# Nanobody mutations against a Phocaeicola DUF285 domain-containing protein

Target, a DUF285 domain-containing protein from Phocaeicola: MSKLYKPGSLKELRELVNNETVCLGDIDTSLITDMSWLFCDSKRTDFDGLETWDTSHVTTMERMFLRAKYFNHPIGNWDVSSVTNMECIFCGCSNFISR

Starting nanobody, numbered sequentially along the chain: EVQLVESGGGLVQPGGSLRLSCAASGFTFNDYAMAWFRQAPGKEREGVSGIVIAVGFKYYADSVKGRFTISSDNAKNTVYLQMNSLRPEDTAVYYCARSDPDYGGRLSTSIIDYWGKGTLVTVSS

Here is the predicted structure of the unmutated complex.
Amino acid sequence: MSKLYKPGSLKELRELVNNETVCLGDIDTSLITDMSWLFCDSKRTDFDGLETWDTSHVTTMERMFLRAKYFNHPIGNWDVSSVTNMECIFCGCSNFISR
Amino acid sequence: EVQLVESGGGLVQPGGSLRLSCAASGFTFNDYAMAWFRQAPGKEREGVSGIVIAVGFKYYADSVKGRFTISSDNAKNTVYLQMNSLRPEDTAVYYCARSDPDYGGRLSTSIIDYWGKGTLVTVSS
């Protein structure tokens, strides 16, 4: 299926994910190699479609979800085989785990 | 009481496969990351693989990428390590460990708060 957006850079991808009217499942991430800090301090409560992202070319996810307080979405099917830096990817995701 | 019980270790030929299991109890499984570490004779304990249970995020040491697969069955509070294409250097006692999910992606003993007793894996020709 065609997706609505195909960002070519982390900057373009960040603009899309910070626009709360954009469904994450509509983003084709196949050109993205850097996802570092992408959801840092994100206030998103709906991550639907994130599980569909192509992460196979991503080399860094450093602090990707730093302090993303509401992040708790399944991403177990992500291909992270190319990732060499995932330092502190979920630091500060307290809603992520129970109280 | 937190308990982590490993099983599935044994003797296998190079190129062979084994599947390790770790049955967890005494805590809310979904709140944690789980990891596999291993310790060969005379060596320091090293990280092998981990999984952040709530989101299914999986990570691996470079030495095992493409050969080992971590998974979980959250209904059974169990984590698995499928080990394929085994080599003599994979010989070690393998430990199940409970890890800090905030530090997913890190395979360091400094973020482990409970260890299993270990299960021996021997890869020999």

All structures and binding effects below were computed rather than measured, and experiments might show otherwise.

## Round 1: D31N/F57Y/G104P

The starting nanobody served as the template. Its D31 (CDR1) hydrogen-bonded to target S98, F57 (CDR2) lay against target I75, V80, M86, I89 and F90, and G104 (CDR3) grazed the last three. Checked in silico, D31N/F57Y/G104P looked like a major downgrade. The variant could not be placed reliably on the target. A hydroxyl in a hydrophobic patch or a proline constraining CDR3 could have been responsible, but the mutations were not separated.

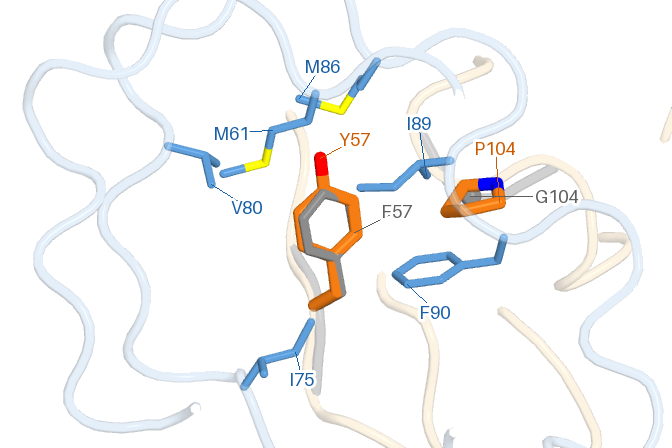
F57Y and G104P laid onto the template's pose near target I75, V80, M86, I89 and F90, with old side chains gray, new ones orange and target residues blue. These views use one predicted model apiece and draw its polar contacts as dashes; some don't hold up in repeat predictions, and the text doesn't count them.

## Round 2: Y59D

Binder Y59, in CDR2, rested on target M86. Taken on its own, Y59D was predicted to disfavor binding and was dropped. The aspartate only brushed target V80 and M86, although binder F57 reached target M61 and W78, and binder K58 hydrogen-bonded to the target's G76 backbone. A short, charged side chain probably covered methionine less well than an aromatic ring.

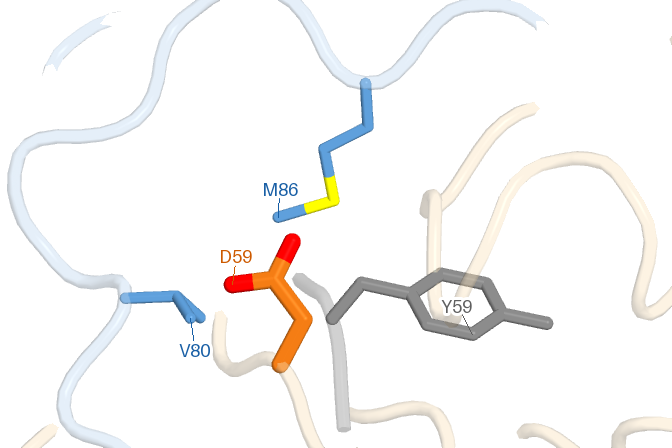
Y59D beside target V80 and M86.

## Round 3: R106L

Binder R106, in CDR3, formed a salt bridge with target E87. R106L left predicted affinity about where it was, and the template was retained. The leucine made no lasting contact, and binder D31 lost a hydrogen bond and packing with target S98. The salt bridge apparently contributed little, as is common when water competes for charged groups.

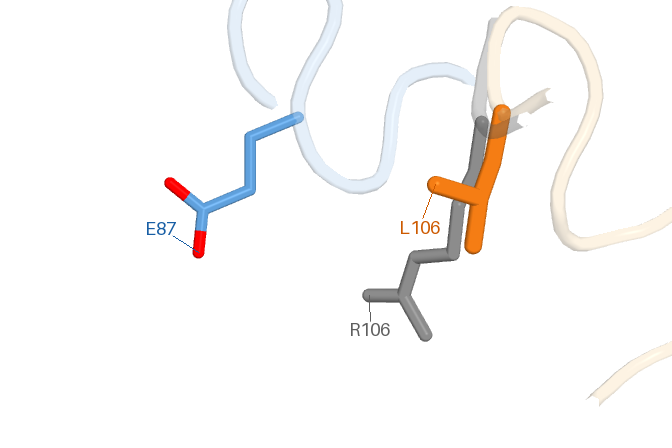
R106L near target E87.

## Round 4: D31I

Binder D31 sat against target S98 and hydrogen-bonded to it, including to its backbone. In the model, the D31I change seemed to hurt severely, and it was discarded. No dependable binding mode emerged. A branched, nonpolar side chain may have been a poor match for this polar spot.

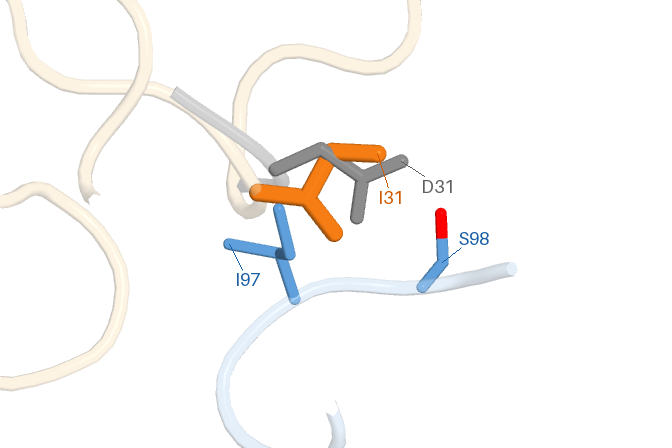
D31I laid onto the template's pose near target I97 and S98.

## Round 5: D31N

Binder D31, the partner of target S98, was next replaced by asparagine alone. On computational testing, D31N looked like a wash, so aspartate stayed. The asparagine leaned on target I97 and lacked the hydrogen bonds to S98. Neither those bonds nor the charge therefore seemed essential, whereas a small polar group might be. The result also pointed to F57Y, G104P or the combination as the problem in round 1.

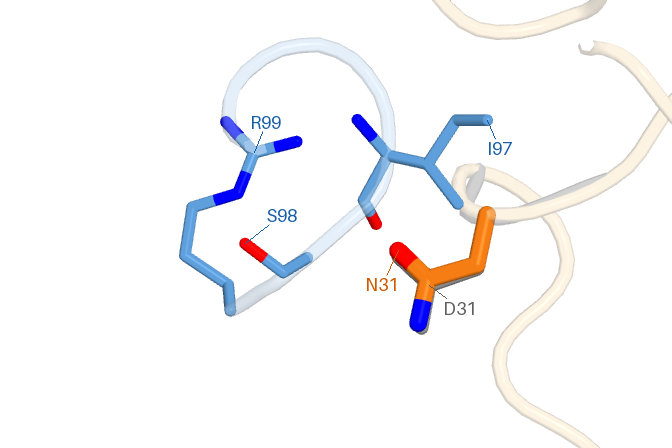
D31N near target I97, S98 and R99.

## Round 6: D102Y

Binder D102, in CDR3, packed only against target C91. By itself, D102Y appeared to favor binding in the model, and the variant became the template. The tyrosine spread across target F90, C91, C93, F96 and I97, with backbone-to-backbone hydrogen bonds to F90 and C91. Binder Y103 also met target C88, while binder D31 lost its packing against S98. The ring probably buried aromatic and aliphatic surface that the short, charged aspartate had left uncovered.

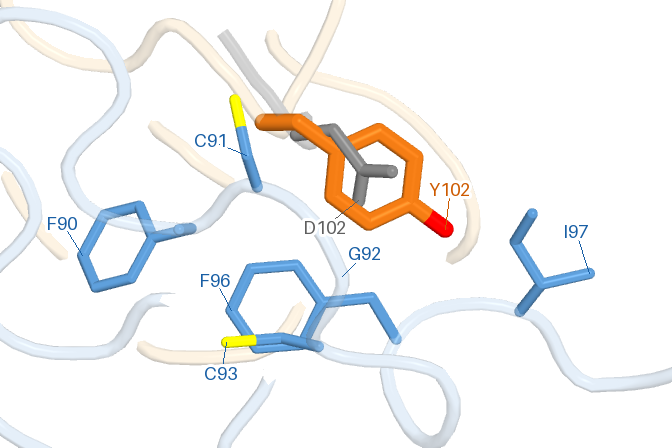
D102Y among target F90, C91, C93, F96 and I97.

## Round 7: A33S

Binder A33, in CDR1, had no persistent contact with the target. A33S left computed affinity essentially unchanged and was not kept. The serine likewise stayed clear. Binder P101 gained contact with target F96, while binder Y102 lost its backbone bond to F90 and its packing against C91, and binder Y103 left target C88. A small substitution away from the target was evidently tolerated.

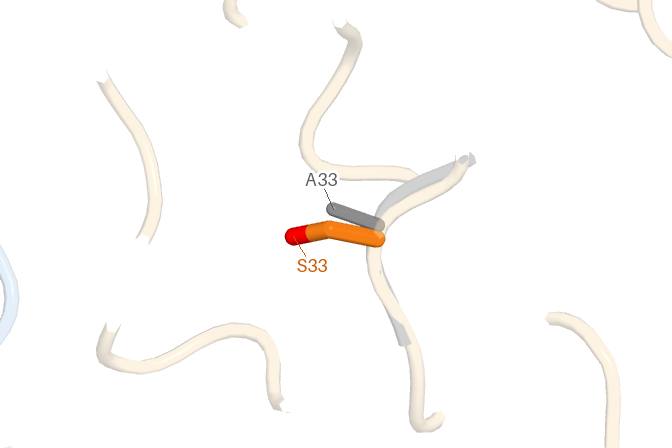
A33S, with no target residue close enough to be drawn.

## Round 8: T28Q/V52G/F57L

Binder T28 (CDR1) skimmed target S98, V52 (CDR2) pressed against target F90 and F96, and F57 covered the patch formed by target I75, V80, M86, I89 and F90. The T28Q/V52G/F57L change seemed to do great harm to predicted binding and was rejected. The complex could no longer be modelled with confidence. Shrinking both hydrophobic side chains plausibly hollowed out the interface, though no single mutation could be blamed.

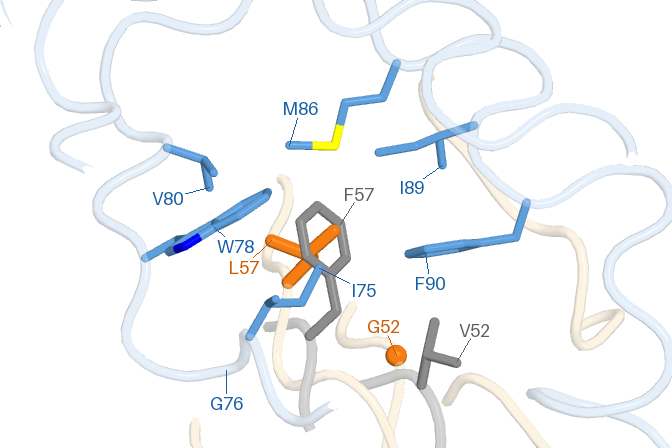
F57L and V52G near target I75, V80, M86, I89 and F90.

## Round 9: N30S

Binder N30, in CDR1, made only glancing contact with target F96. Examined in silico, N30S looked no better or worse, and the template stood. The serine touched F96 just as lightly, suggesting that the asparagine amide added little.

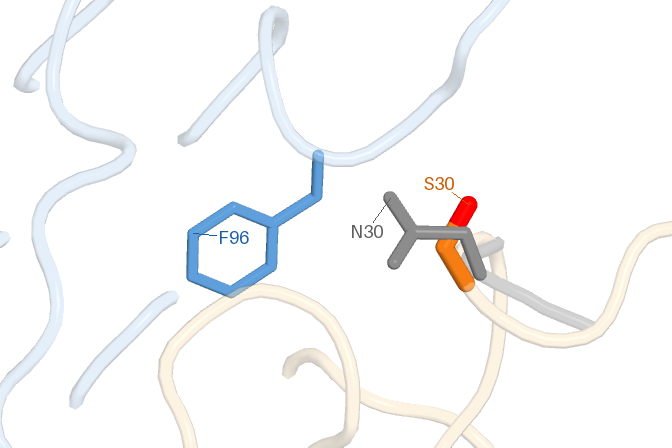
N30S beside target F96.

## Round 10: N30W

Binder N30, at the margin of target F96, was then exchanged for tryptophan. In isolation, W30 was predicted to disfavor binding strongly and was not adopted. The ring found no stable contact, and packing was lost between binder D31 and target I97, binder V52 and target F96, and binder V55 and target F71. Since serine had been tolerated, the added bulk probably disturbed the neighboring loops.

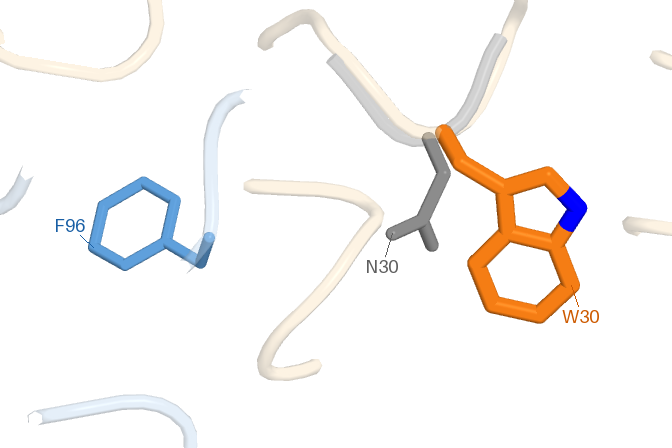
N30W near target F96.

## Round 11: V52A

Binder V52 nestled against target F90 and F96. V52A weakened predicted affinity, and valine was retained. The alanine scarcely reached F90. Binder A54 lost contact with target F96, binder Y102 with target C93, and the salt bridge from binder R106 to target E87 broke, although binder F57 gained target M61. Removing valine's methyl groups likely left a gap beside the phenylalanines.

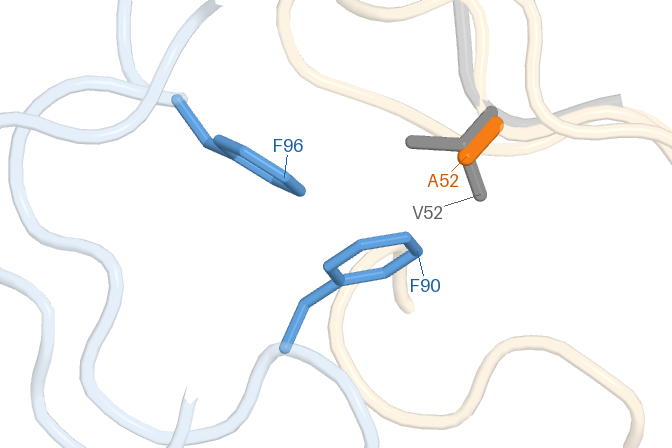
V52A near target F90 and F96.

## Round 12: V52N

Binder V52, the contact for target F90 and F96, was also replaced by asparagine. The V52N change seemed to hurt modelled binding badly and was set aside. The variant adopted no trustworthy orientation. Asparagine is close to valine in size, so burying a polar amide against aromatic rings was the likely cost. Together with V52A, this suggested a need for both volume and nonpolar character.

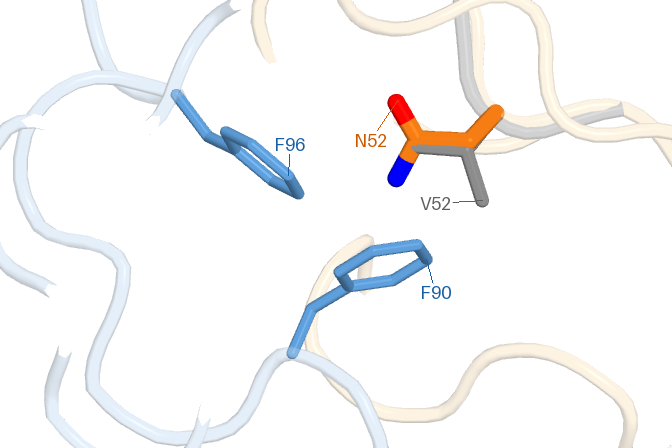
V52N laid onto the template's pose near target F90 and F96.

## Round 13: G104A

Binder G104 lay just within reach of target M86, I89 and F90. Assessed computationally, G104A looked like an upgrade and joined D102Y in the template. The new methyl group settled against F90. Binder Y102 traded its backbone bond with F90 for a hydrogen bond to the target's C93 backbone, and binder Y103 lost contact with target C88 and C91. Alanine may have filled a small space without restricting the backbone as proline would.

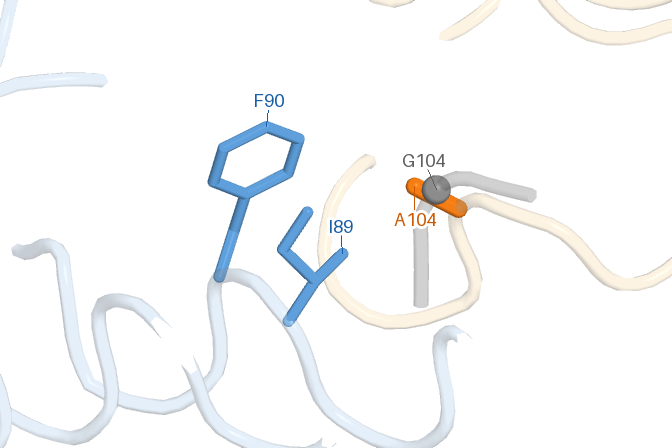
G104A beside target I89 and F90.

## Round 14: N30S

Binder N30 still grazed target F96 when serine was tried on the updated template. Taken alone, N30S again appeared neutral for predicted binding and was not carried forward. The serine kept the same marginal contact, consistent with a peripheral position that accepted small residues.

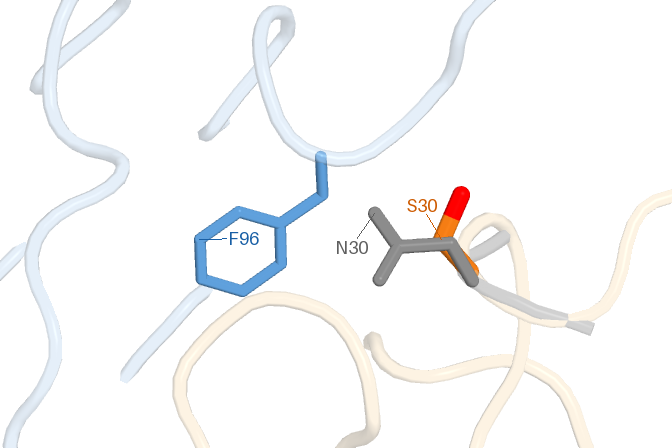
N30S next to target F96.

## Round 15: T28L/V55T/P101I

Binder T28 bordered target S98, and P101 (CDR3) rested on target F96. Binder V55 (CDR2) fitted among target F71, N72, H73, I75 and F96, with its backbone hydrogen-bonded to those of I75 and G76. T28L/V55T/P101I sharply weakened predicted affinity and was discarded. No credible arrangement of the complex was found. Threonine may have brought a hydroxyl into a largely nonpolar pocket, and losing proline may have loosened CDR3, but individual effects were unresolved.

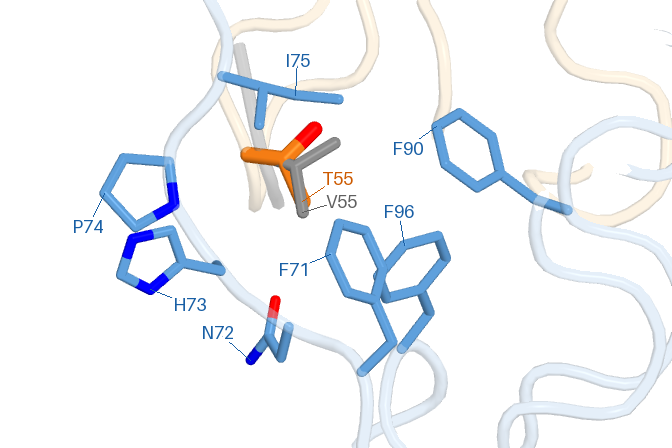
V55T among target F71, N72, H73, I75 and F96.

## Round 16: N30S/M34I/D100S

Binder N30 lightly touched target F96, while M34 (CDR1) and D100 (CDR3) had no sustained target contact. The N30S/M34I/D100S change seemed to help predicted binding, and all three mutations entered the template. S30 still only skimmed F96, and I34 and S100 stayed off the target. Binder Y102 gained packing against target F96 and lost it against C91. These contacts did not clearly explain the improvement. Because N30S alone had been neutral, M34I, D100S or the combination may have acted through loop shape.

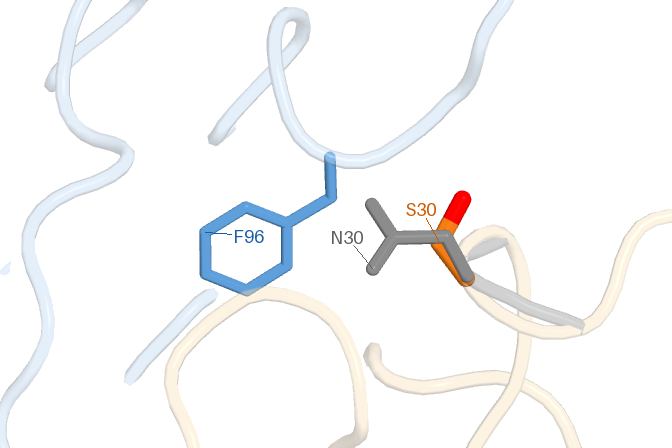
N30S near target F96.

## Round 17: D31I

In this template, binder D31 lay against target I97 and hydrogen-bonded to S98. Rechecked in silico, D31I looked like a severe downgrade and was rejected. As in round 4, the binding mode became uncertain. The gains elsewhere evidently could not offset a branched, nonpolar residue here.

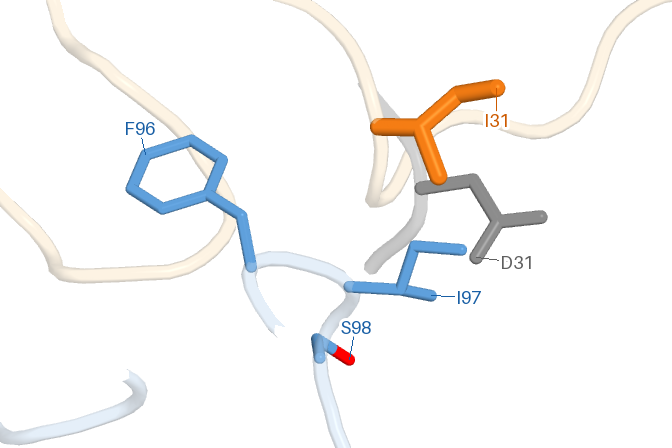
D31I near target F96, I97 and S98.

## Final design and target preferences

The best design was the round 16 variant, which carried N30S/M34I/D100S/D102Y/G104A. It was predicted to bind far better than the starting nanobody, with a confidently modelled interface.

Final nanobody: EVQLVESGGGLVQPGGSLRLSCAASGFTFSDYAIAWFRQAPGKEREGVSGIVIAVGFKYYADSVKGRFTISSDNAKNTVYLQMNSLRPEDTAVYYCARSSPYYAGRLSTSIIDYWGKGTLVTVSS

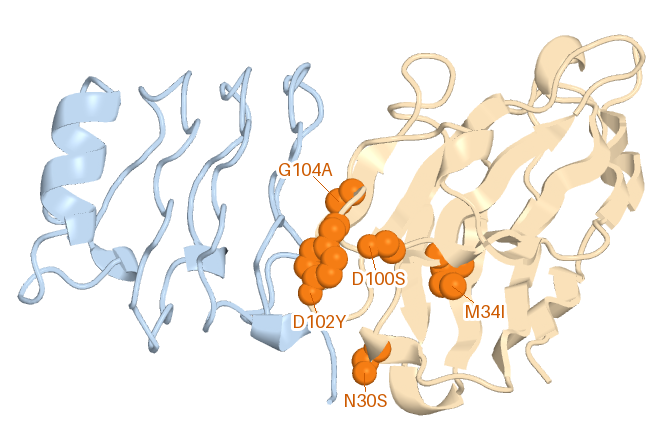
The whole final complex, with the target pale blue, the binder pale orange and side chains that differ from the start as orange spheres.

The predictions favored hydrophobic coverage of the target's loop residue F90 and helical F96. On the binder, this meant valine at 52, an aromatic ring at 102 that also reached target C93 and I97, and alanine at 104, with A54 and P101 adding contact to F96. Binder V55 occupied the pocket around target F71 and I75, and F57 covered the patch around target V80, M86 and I89, although neither was mutated alone. Tyrosine was preferred to aspartate at binder position 59, against target M86, and framework K65 contacted target S81.

At the periphery, the predictions favored small polar binder residues: aspartate or asparagine at 31, near target I97 and S98, and serine or asparagine at 30. The salt bridge to target E87 appeared dispensable. They disfavored a smaller or polar side chain at binder position 52, aspartate at 59, a bulky ring at 30 and a branched hydrophobe at 31.